The target was a polymerase beta nucleotidyltransferase domain-containing protein from Pseudomonadota.

Target sequence: MSEQQPFGLTSDVITKLRAELGRTAHLQRAVVFGSRAKGNYRHGSDIDLALFGSELTDADLLDLEGRIDDLLLPYQVDLCLVDTLESADLLAHIERVGQPLYPAP

Starting binder sequence: SRERRELEERLEKLSLRIFMRKVFFANFGGEEAIKRIKAFKARIENMSAEEAVRYLREHYGGLVPGFEEFLERMRRRRR

This is the structural model for those sequences.
């Protein structure tokens, strides 16, 4: 087994997140960014996910957020649609530190 | 549009659920928090967003630090 858990999350949490992402129509891929991608997270840090898919809609995002909330995780999971981001700094951050979550590497 | 308003209503109720999940985990043990989260979700399922906010304020407003600040932030994002 790996000595290091991806993003500081258990395999159970990772598997649950991947399952919900895989049920999302039009989602091409999702990456973790922010502290969990950089490795400087704290206990309870948010899970920041950037979602890729030019056909993703606001309804798709809302459905996914609801399904993730139904997982009853003790973490906040923050989703952003990359195609709607206007911040050059945020896009550069995601490109620089983003690590794949879905599909499984 | 009517479709957009319906999405915003759903988003507001989901935002309340997500916020209260955080609150329940912060204030209770894991098993108890999950019970309260499930009960809260069931309670507001058939409410409008406005009804859900009123319910939350009535039953949790004095017990949840930052509740009014959260509501202000959530309402601002609707615009």
């Amino acid at each position: 087994m790996s000595e290091q858990q991806p993003f500081g999350l258990t395999s159970d949490v990772i598997t649950k997140l991947r399952a919900e992402l895989g049920r999302t129509a039009h989602l091409q891929r999702a990456v973790v960014f922010g502290s969990r991608a950089k490795g400087n997270y704290r206990h309870g840090s948010d899970i920041d996910l950037a979602l890729f898919g030019s056909e993703l809609t606001d309804a798709d995002l809302l459905d996914l957020e609801g399904r993730i909330d139904d997982l009853l995780l003790p973490y906040q999971v923050d989703l952003c649609l990359v195609d709607t981001l206007e911040s050059a700094d945020l896009l550069a951050h995601i490109e620089r530190v983003g690590q794949p979550l879905y599909p499984a590497p | 549009s009517r479709e957009r308003r319906e999405l915003e209503e759903r988003l507001e109720k989901l935002s309340l659920r997500i916020f209260m999940r955080k609150v329940f985990f912060a204030n209770f043990g894991g098993e108890e928090a999950i019970k309260r989260i499930k009960a809260f979700k069931a309670r507001i399922e058939n409410m409008s967003a406005e009804e859900a906010v009123r319910y939350l304020r009535e039953h949790y407003g004095g017990l949840v630090p930052g509740f009014e600040e959260f509501l202000e932030r959530m309402r601002r994002r609707r615009r």

Nothing was measured experimentally; all structures and binding effects are computational predictions.

## Trial 1

The starting design, serving as the template, took three substitutions in its first helix: L to M at position 14, R to K at 17 and I to V at 18. L14 had rested against target L62, E65, G66 and D69, R17 had formed salt bridges with D69 and D70, and I18 had touched D69. Predicted binding fell sharply. No reliable pose emerged, so these conservative changes may together have disturbed a close fit around target D69.

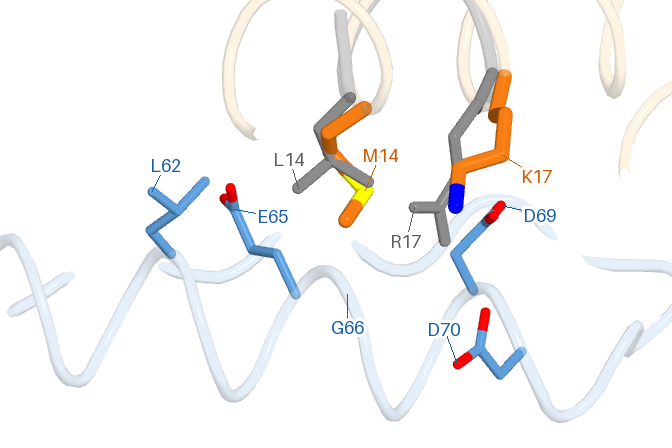
Binder L14M and R17K near target L62, E65, G66, D69 and D70, with old side chains gray, new ones orange and target residues blue. Dashes in these pictures mark polar contacts in a single prediction; some don't hold up in repeat predictions, and the text doesn't count them.

## Trial 2

Next came I to K at position 18, where the isoleucine had leaned on target D69. The mutation boosted predicted affinity and entered the template. K18 still touched D69, adding a salt bridge to target E65 and a backbone hydrogen bond to Q76, while binder L7 lost target A59. A longer, unbranched side chain probably suited the site, with charge a possible bonus.

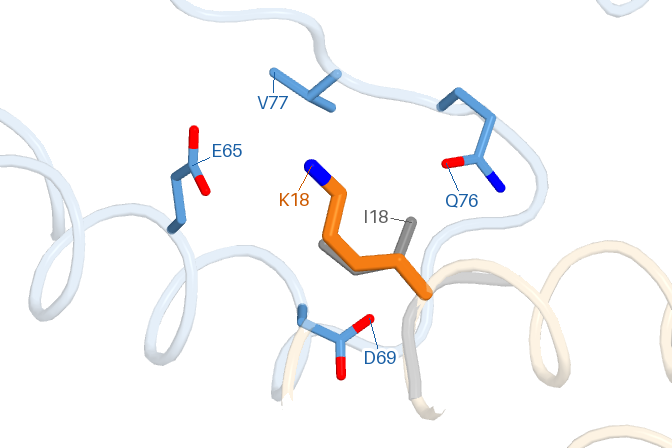
Binder I18K with target E65, D69, Q76 and V77.

## Trial 3

This trial combined R to K at position 10, R to L at 17 and K to I at 38. R10 had contacted target L62 and paired with D63, R17 had paired with D69 and D70, and K38, in the second helix, had touched L72. By the model's reckoning, the variant bound far more weakly than the template. It could not be placed confidently. Leucine cannot form salt bridges, making position 17 a plausible suspect among the three.

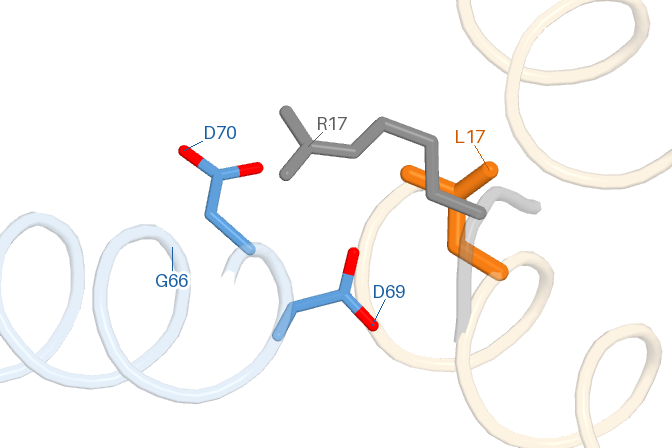
Binder R17L with target G66, D69 and D70.

## Trial 4

R to K at position 17 was joined by R to P at 21. Alongside R17's two salt bridges, R21 had paired with target D69, touched L72 and hydrogen-bonded to the backbone of L73 and Y75. Modelled binding dropped steeply, leaving no trustworthy pose. Proline offers none of arginine's hydrogen-bond donors and tends to break helices, although the lysine may have contributed too.

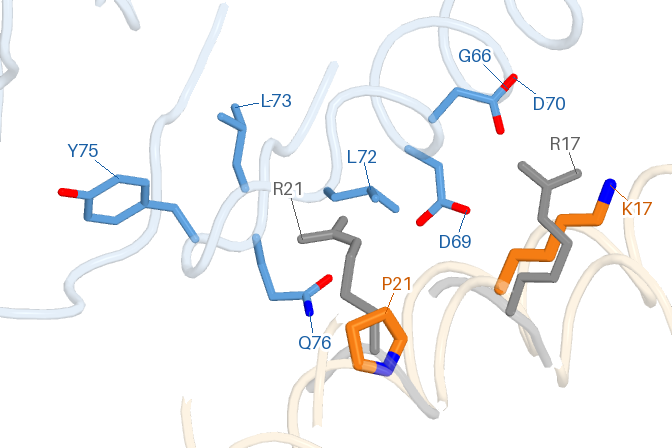
Binder R21P and R17K, overlaid on the template's pose, with target D69, D70, L72, L73 and Y75.

## Trial 5

The substitution was K to V at position 13, a first-helix residue without a persistent target contact. It left predicted affinity about the same and was not kept. Valine made no lasting contact either, suggesting that this position lay outside the binding face.

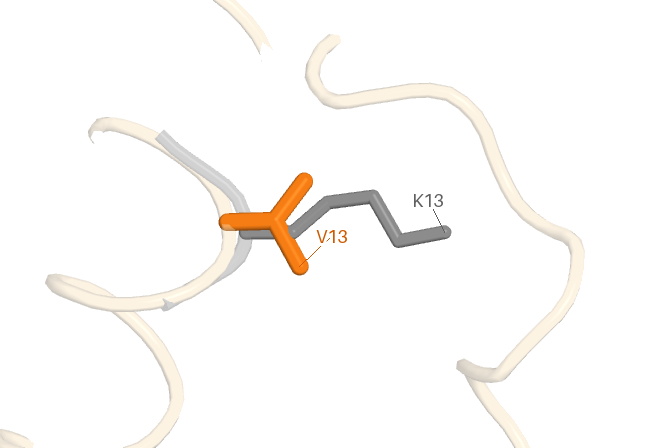
Binder K13V, with no target residue close enough to draw.

## Trial 6

L to N at position 63 altered a fourth-helix residue that had no stable contact with the target. The model rated the variant about as good a binder as the template, which was retained. Asparagine also stayed clear, so the change in polarity apparently mattered little.

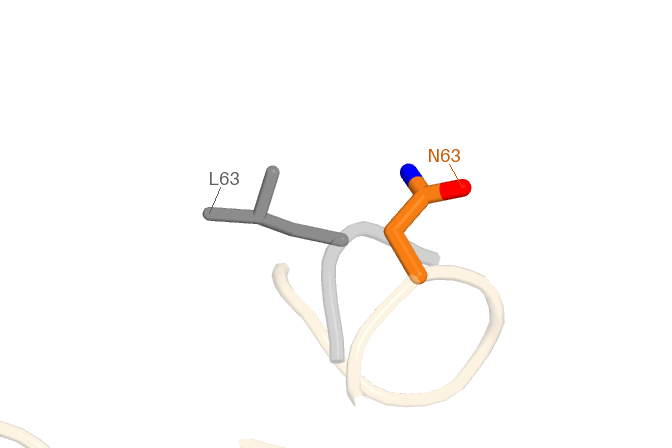
Binder L63N, with no target residue within drawing range.

## Trial 7

Farther along that helix came R to K at position 77, where the arginine had not consistently reached the target. Predicted binding stayed put, as did the template. Lysine preserved the charge and likewise found no partner, which probably explains the indifference.

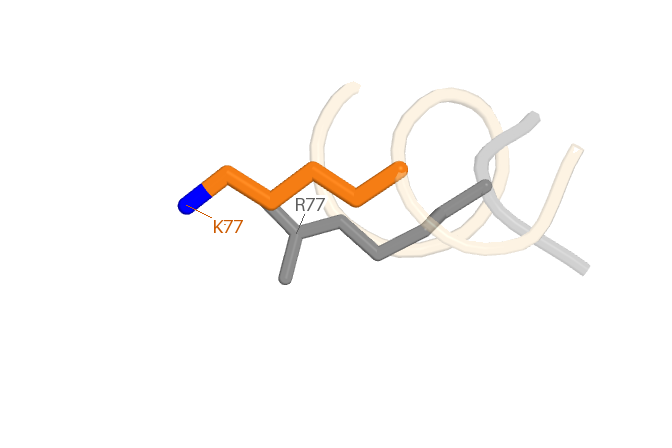
Binder R77K, with no target residue near enough to show.

## Trial 8

The substitutions were R to Q at position 10, K to R at 38 and K to F at 41. R10 had engaged target L62 and D63, K38 had touched L72, and K41 had paired with D70. Together they severely compromised predicted affinity. Q10 kept L62, R38 kept L72 and F41 settled against D69 and L72, but the salt bridges to D63 and D70 disappeared, as did binder K18's packing on D69. Losing two positive charges while bringing a ring against an aspartate may have been too much for this acidic surface.

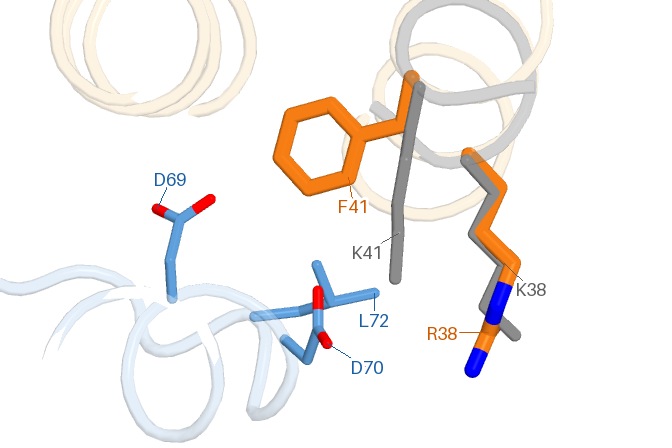
Binder K41F and K38R with target D69, D70 and L72.

## Trial 9

R to Q at position 17 accompanied K to R at 18. R17 had bridged target D69 and D70, and K18 had contacted E65, D69 and Q76. The variant was computed to be a weaker binder than the template. Q17 only grazed D69. R18 retained the hydrogen bond to Q76 and reached V77's backbone and D78, giving up E65 and D69, while binder K41 gained a salt bridge to D69. These new contacts apparently could not repay what was lost around the target's aspartates.

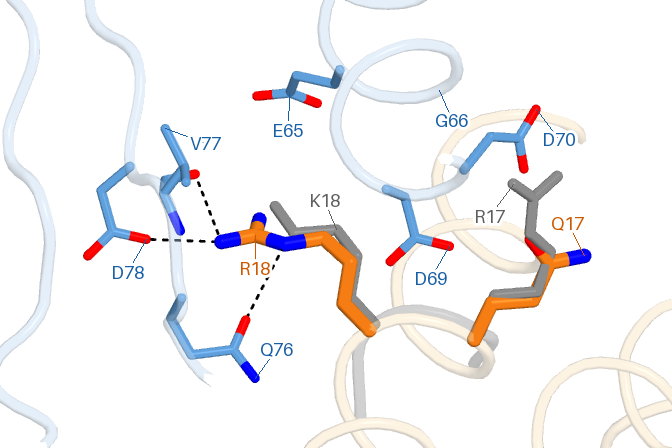
Binder K18R and R17Q with target E65, D69, D70, Q76, V77 and D78.

## Trial 10

L to D at position 14 came with R to Y at 17, replacing the leucine that lay along the target's helix and the arginine paired with D69 and D70. Predicted binding went down heavily, and no convincing complex formed. Aspartate would face target E65 and D69 with like charge, while tyrosine could not supply the missing salt bridges.

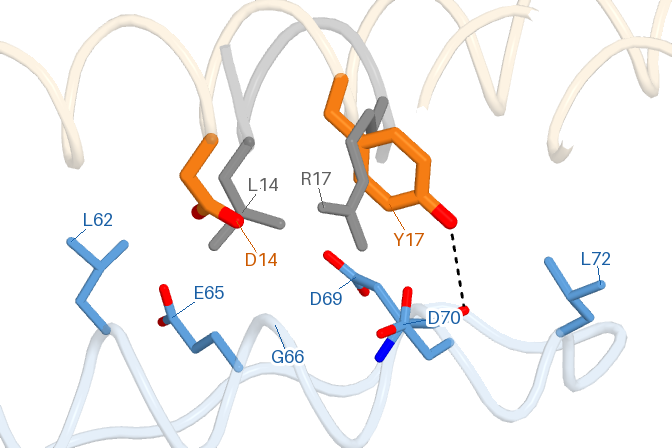
Binder L14D and R17Y with target L62, E65, G66, D69 and D70.

## Trial 11

This trial made L to W at position 11, F to V at 25 and I to Y at 37. L11 had touched target L62, F25 had covered L72, L73 and P74, and I37 had met L72. The mutations greatly weakened modelled affinity, and the pose was uncertain. Two bulkier residues may have crowded the interface, or valine may have been too short to reach the target's loop.

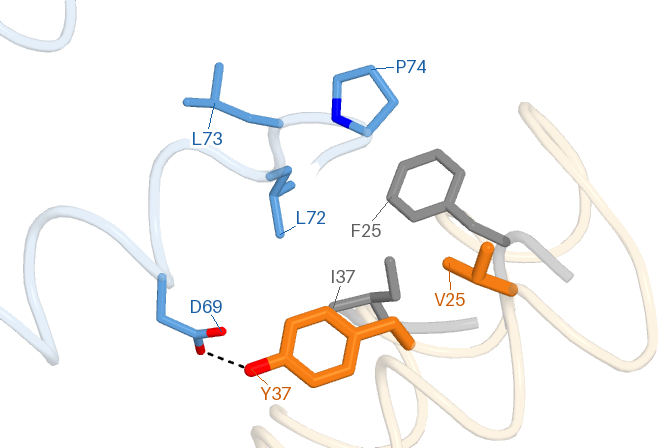
Binder F25V and I37Y with target D69, L72, L73 and P74.

## Trial 12

Here the changes were L to I at position 7, F to E at 25 and I to V at 37. L7 had rested on target L62, F25 on the L72–P74 loop and I37 on L72. By the model's reckoning, this was a much poorer binder than the template, with no dependable pose. Glutamate against a nonpolar loop seemed the likeliest problem, though it was not tested alone.

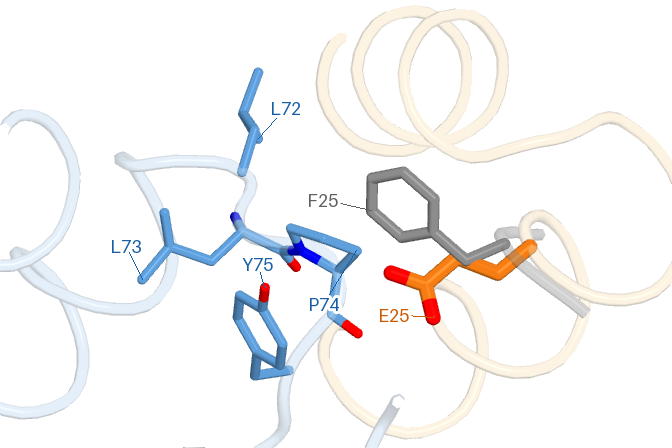
Binder F25E, overlaid on the template's pose, with target L72, L73, P74 and Y75.

## Trial 13

K to R at position 18 was paired with I to W at 37. The lysine had contacted target E65, D69 and Q76, and the isoleucine L72. Computed binding fell a long way, without a credible pose. Because R18 had allowed a defined complex in trial 9, suspicion fell more on tryptophan's bulk.

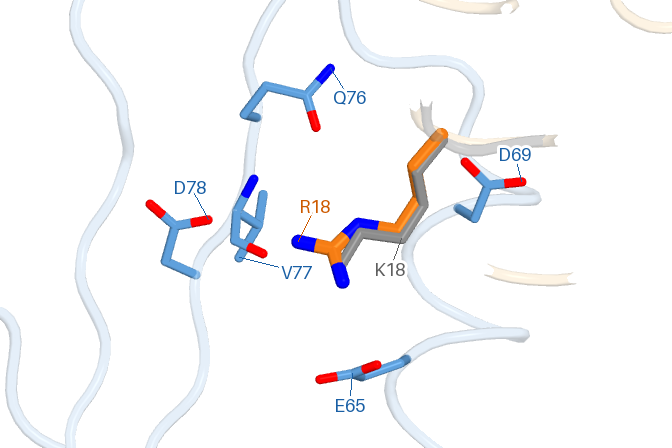
Binder K18R, overlaid on the template's pose, with target E65, D69, Q76, V77 and D78.

## Trial 14

The substitutions were E to D at position 9, K to R at 22 and I to V at 37. E9 had no regular partner, K22 had touched target Q76, and I37 had touched L72. The combination cut predicted affinity drastically. D9 remained free, V37 kept L72, and R22 kept Q76 while adding a salt bridge to target D46. Binder K18 lost its packing on D69, but the contacts did not explain so large a decline.

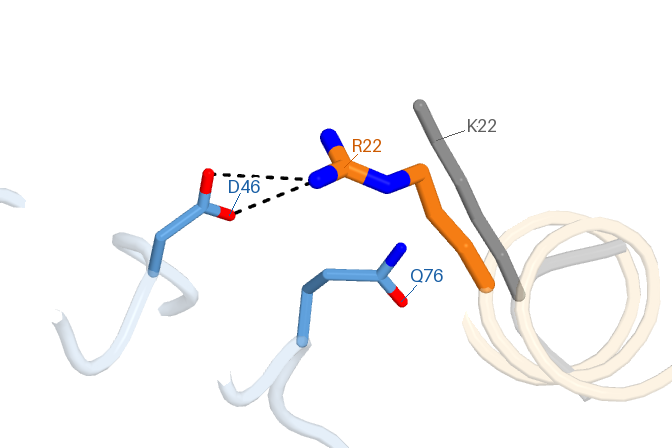
Binder K22R with target D46 and Q76.

## Trial 15

This trial brought E to I at position 12, F to H at 25 and M to R at 74. Only F25 had steadily touched the target, at L72, L73 and P74. The model judged the variant a stronger binder, and all three substitutions entered the template.

I12 made no lasting contact. H25 packed against L73 and P74 and hydrogen-bonded to the backbone of L72 and L73. R74 took over the salt bridge to target E65 from binder K18, which gained a hydrogen bond to V77's backbone. Binder L7 regained target A59, and binder F70 reached Q76. A ring able to hydrogen-bond and a fourth-helix charge facing the acidic surface could both have helped, but neither was isolated.

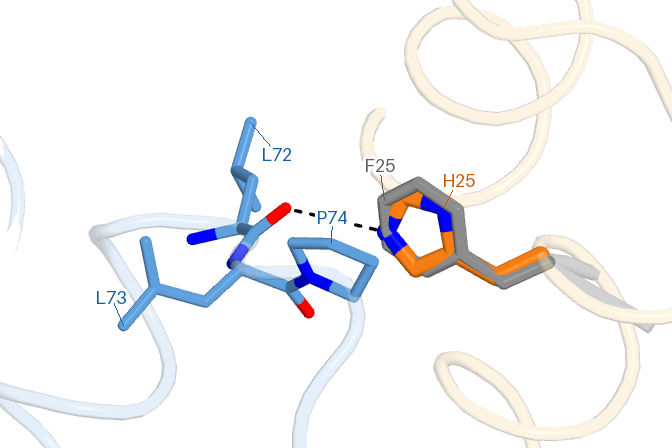
Binder F25H with target L72, L73 and P74.

## Trial 16

K to M at position 18 came with K to L at 22. K18 had touched target D69 and hydrogen-bonded to Q76 and V77, while K22 had rested on Q76. Predicted binding went up, and both substitutions were carried forward. M18 kept only the D69 contact, L22 spread across Y75 and Q76, and binder R17 lost its packing on D69 but held its salt bridges. With R74 already serving target E65, charge at 18 was perhaps dispensable, and leucine may have suited the tyrosine better.

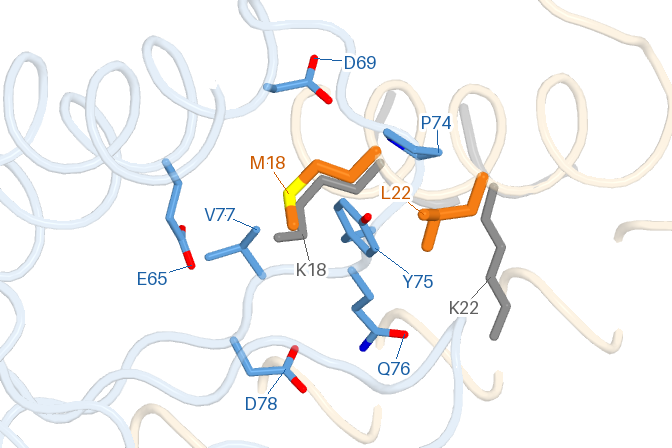
Binder K18M and K22L with target E65, D69, Y75, Q76 and V77.

## Trial 17

The pair was K to Q at position 41 and R to F at 77. K41 had paired with target D70, and R77 by now formed a salt bridge with D48 and touched D78. The mutations spared predicted affinity but were not adopted. Q41 merely brushed D69 and L72, while F77 lay against D78, L79 and C80. Either the added packing offset the lost salt bridges, or those bridges contributed little.

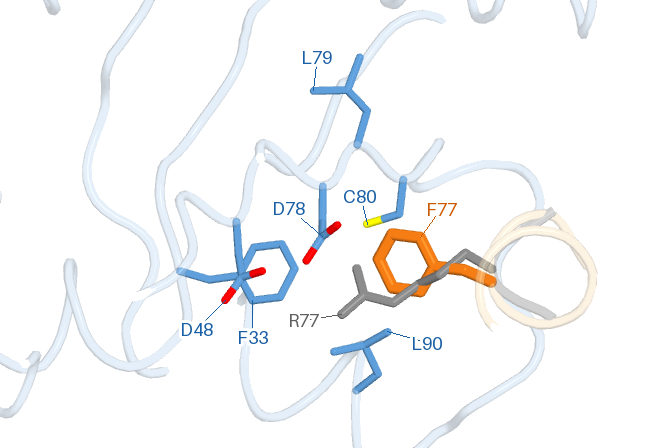
Binder R77F with target F33, D48, D78, L79 and C80.

## Trial 18

L to W at position 7 accompanied K to N at 41. L7 had touched target A59 and L62, and K41 had paired with D70. In the model, the variant bound about as well as the template, which stayed unchanged. W7 contacted D58 and L62, binder L11 lost L62, and N41 had no steady partner. This end of the interface seemed to accommodate a larger hydrophobe, and K41's salt bridge again looked expendable.

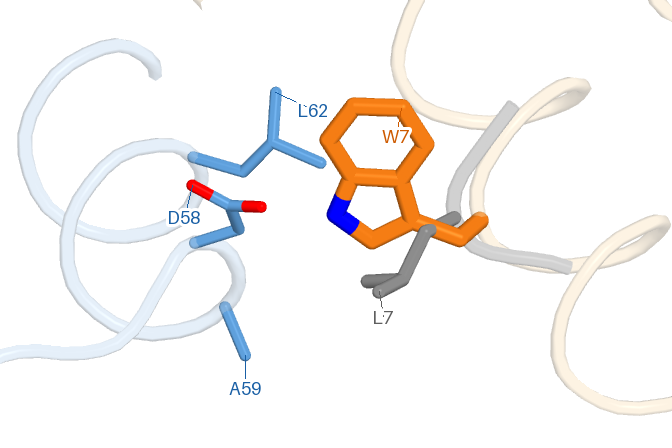
Binder L7W with target D58, A59 and L62.

## Trial 19

L to E at position 7 was combined with L to D at 14. L7 had packed against target A59 and L62, and L14 against E65, G66 and D69. Predicted binding fell steeply. Neither acid held a contact, binder L11 lost target L62, and the salt bridges from binder R10 to D63 and R17 to D70 vanished. Charge repulsion and lost hydrophobic packing probably loosened this stretch of the helix.

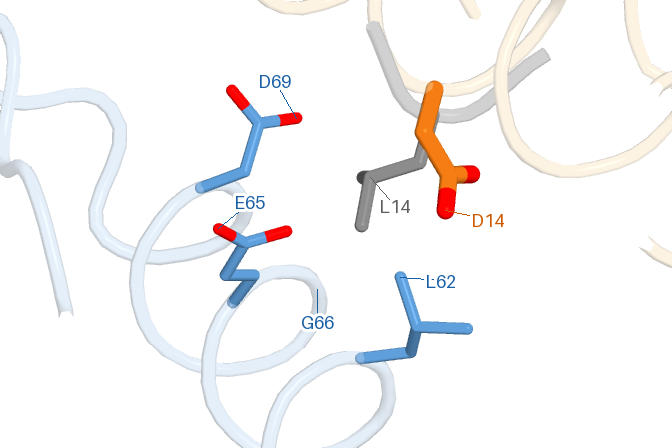
Binder L14D with target L62, E65, G66 and D69.

## What the predictions favored

The best design came from trial 16, with a confidently modelled interface and far better predicted binding than the start. It carried E to I at position 12, I to M at 18, K to L at 22, F to H at 25 and M to R at 74.

Final binder sequence: SRERRELEERLIKLSLRMFMRLVFHANFGGEEAIKRIKAFKARIENMSAEEAVRYLREHYGGLVPGFEEFLERRRRRRR

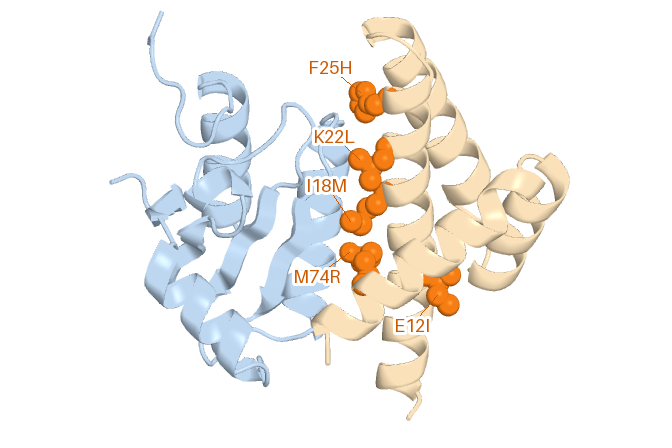
The final complex, with the target pale blue, the binder pale orange and side chains differing from the start as orange spheres.

The predictions favored a first helix alternating hydrophobic packing with positive charge. Binder L7, L11 and L14 covered the target's helix from A59 to D69, while R10, R17 and R21 paired with D63, D69 and D70. Every variant replacing one of those arginines fared worse, though each carried other substitutions. Position 18 did well with long, unbranched lysine or methionine. Against the target's L72–Q76 loop, the favored combination was leucine at 22 and hydrogen bonding from R21 and H25, with I34 and K38 resting on L72. From the fourth helix, R74 and R78 met target E65 and F70 touched Q76.

Binder positions 13, 63 and 77 looked tolerant, as did 41 toward neutral polar residues. With the caveat that these changes came in combinations, the predictions argued against acids at 7, 14 or 25, proline at 21, valine at 25, and replacing I37 with either valine or a large aromatic.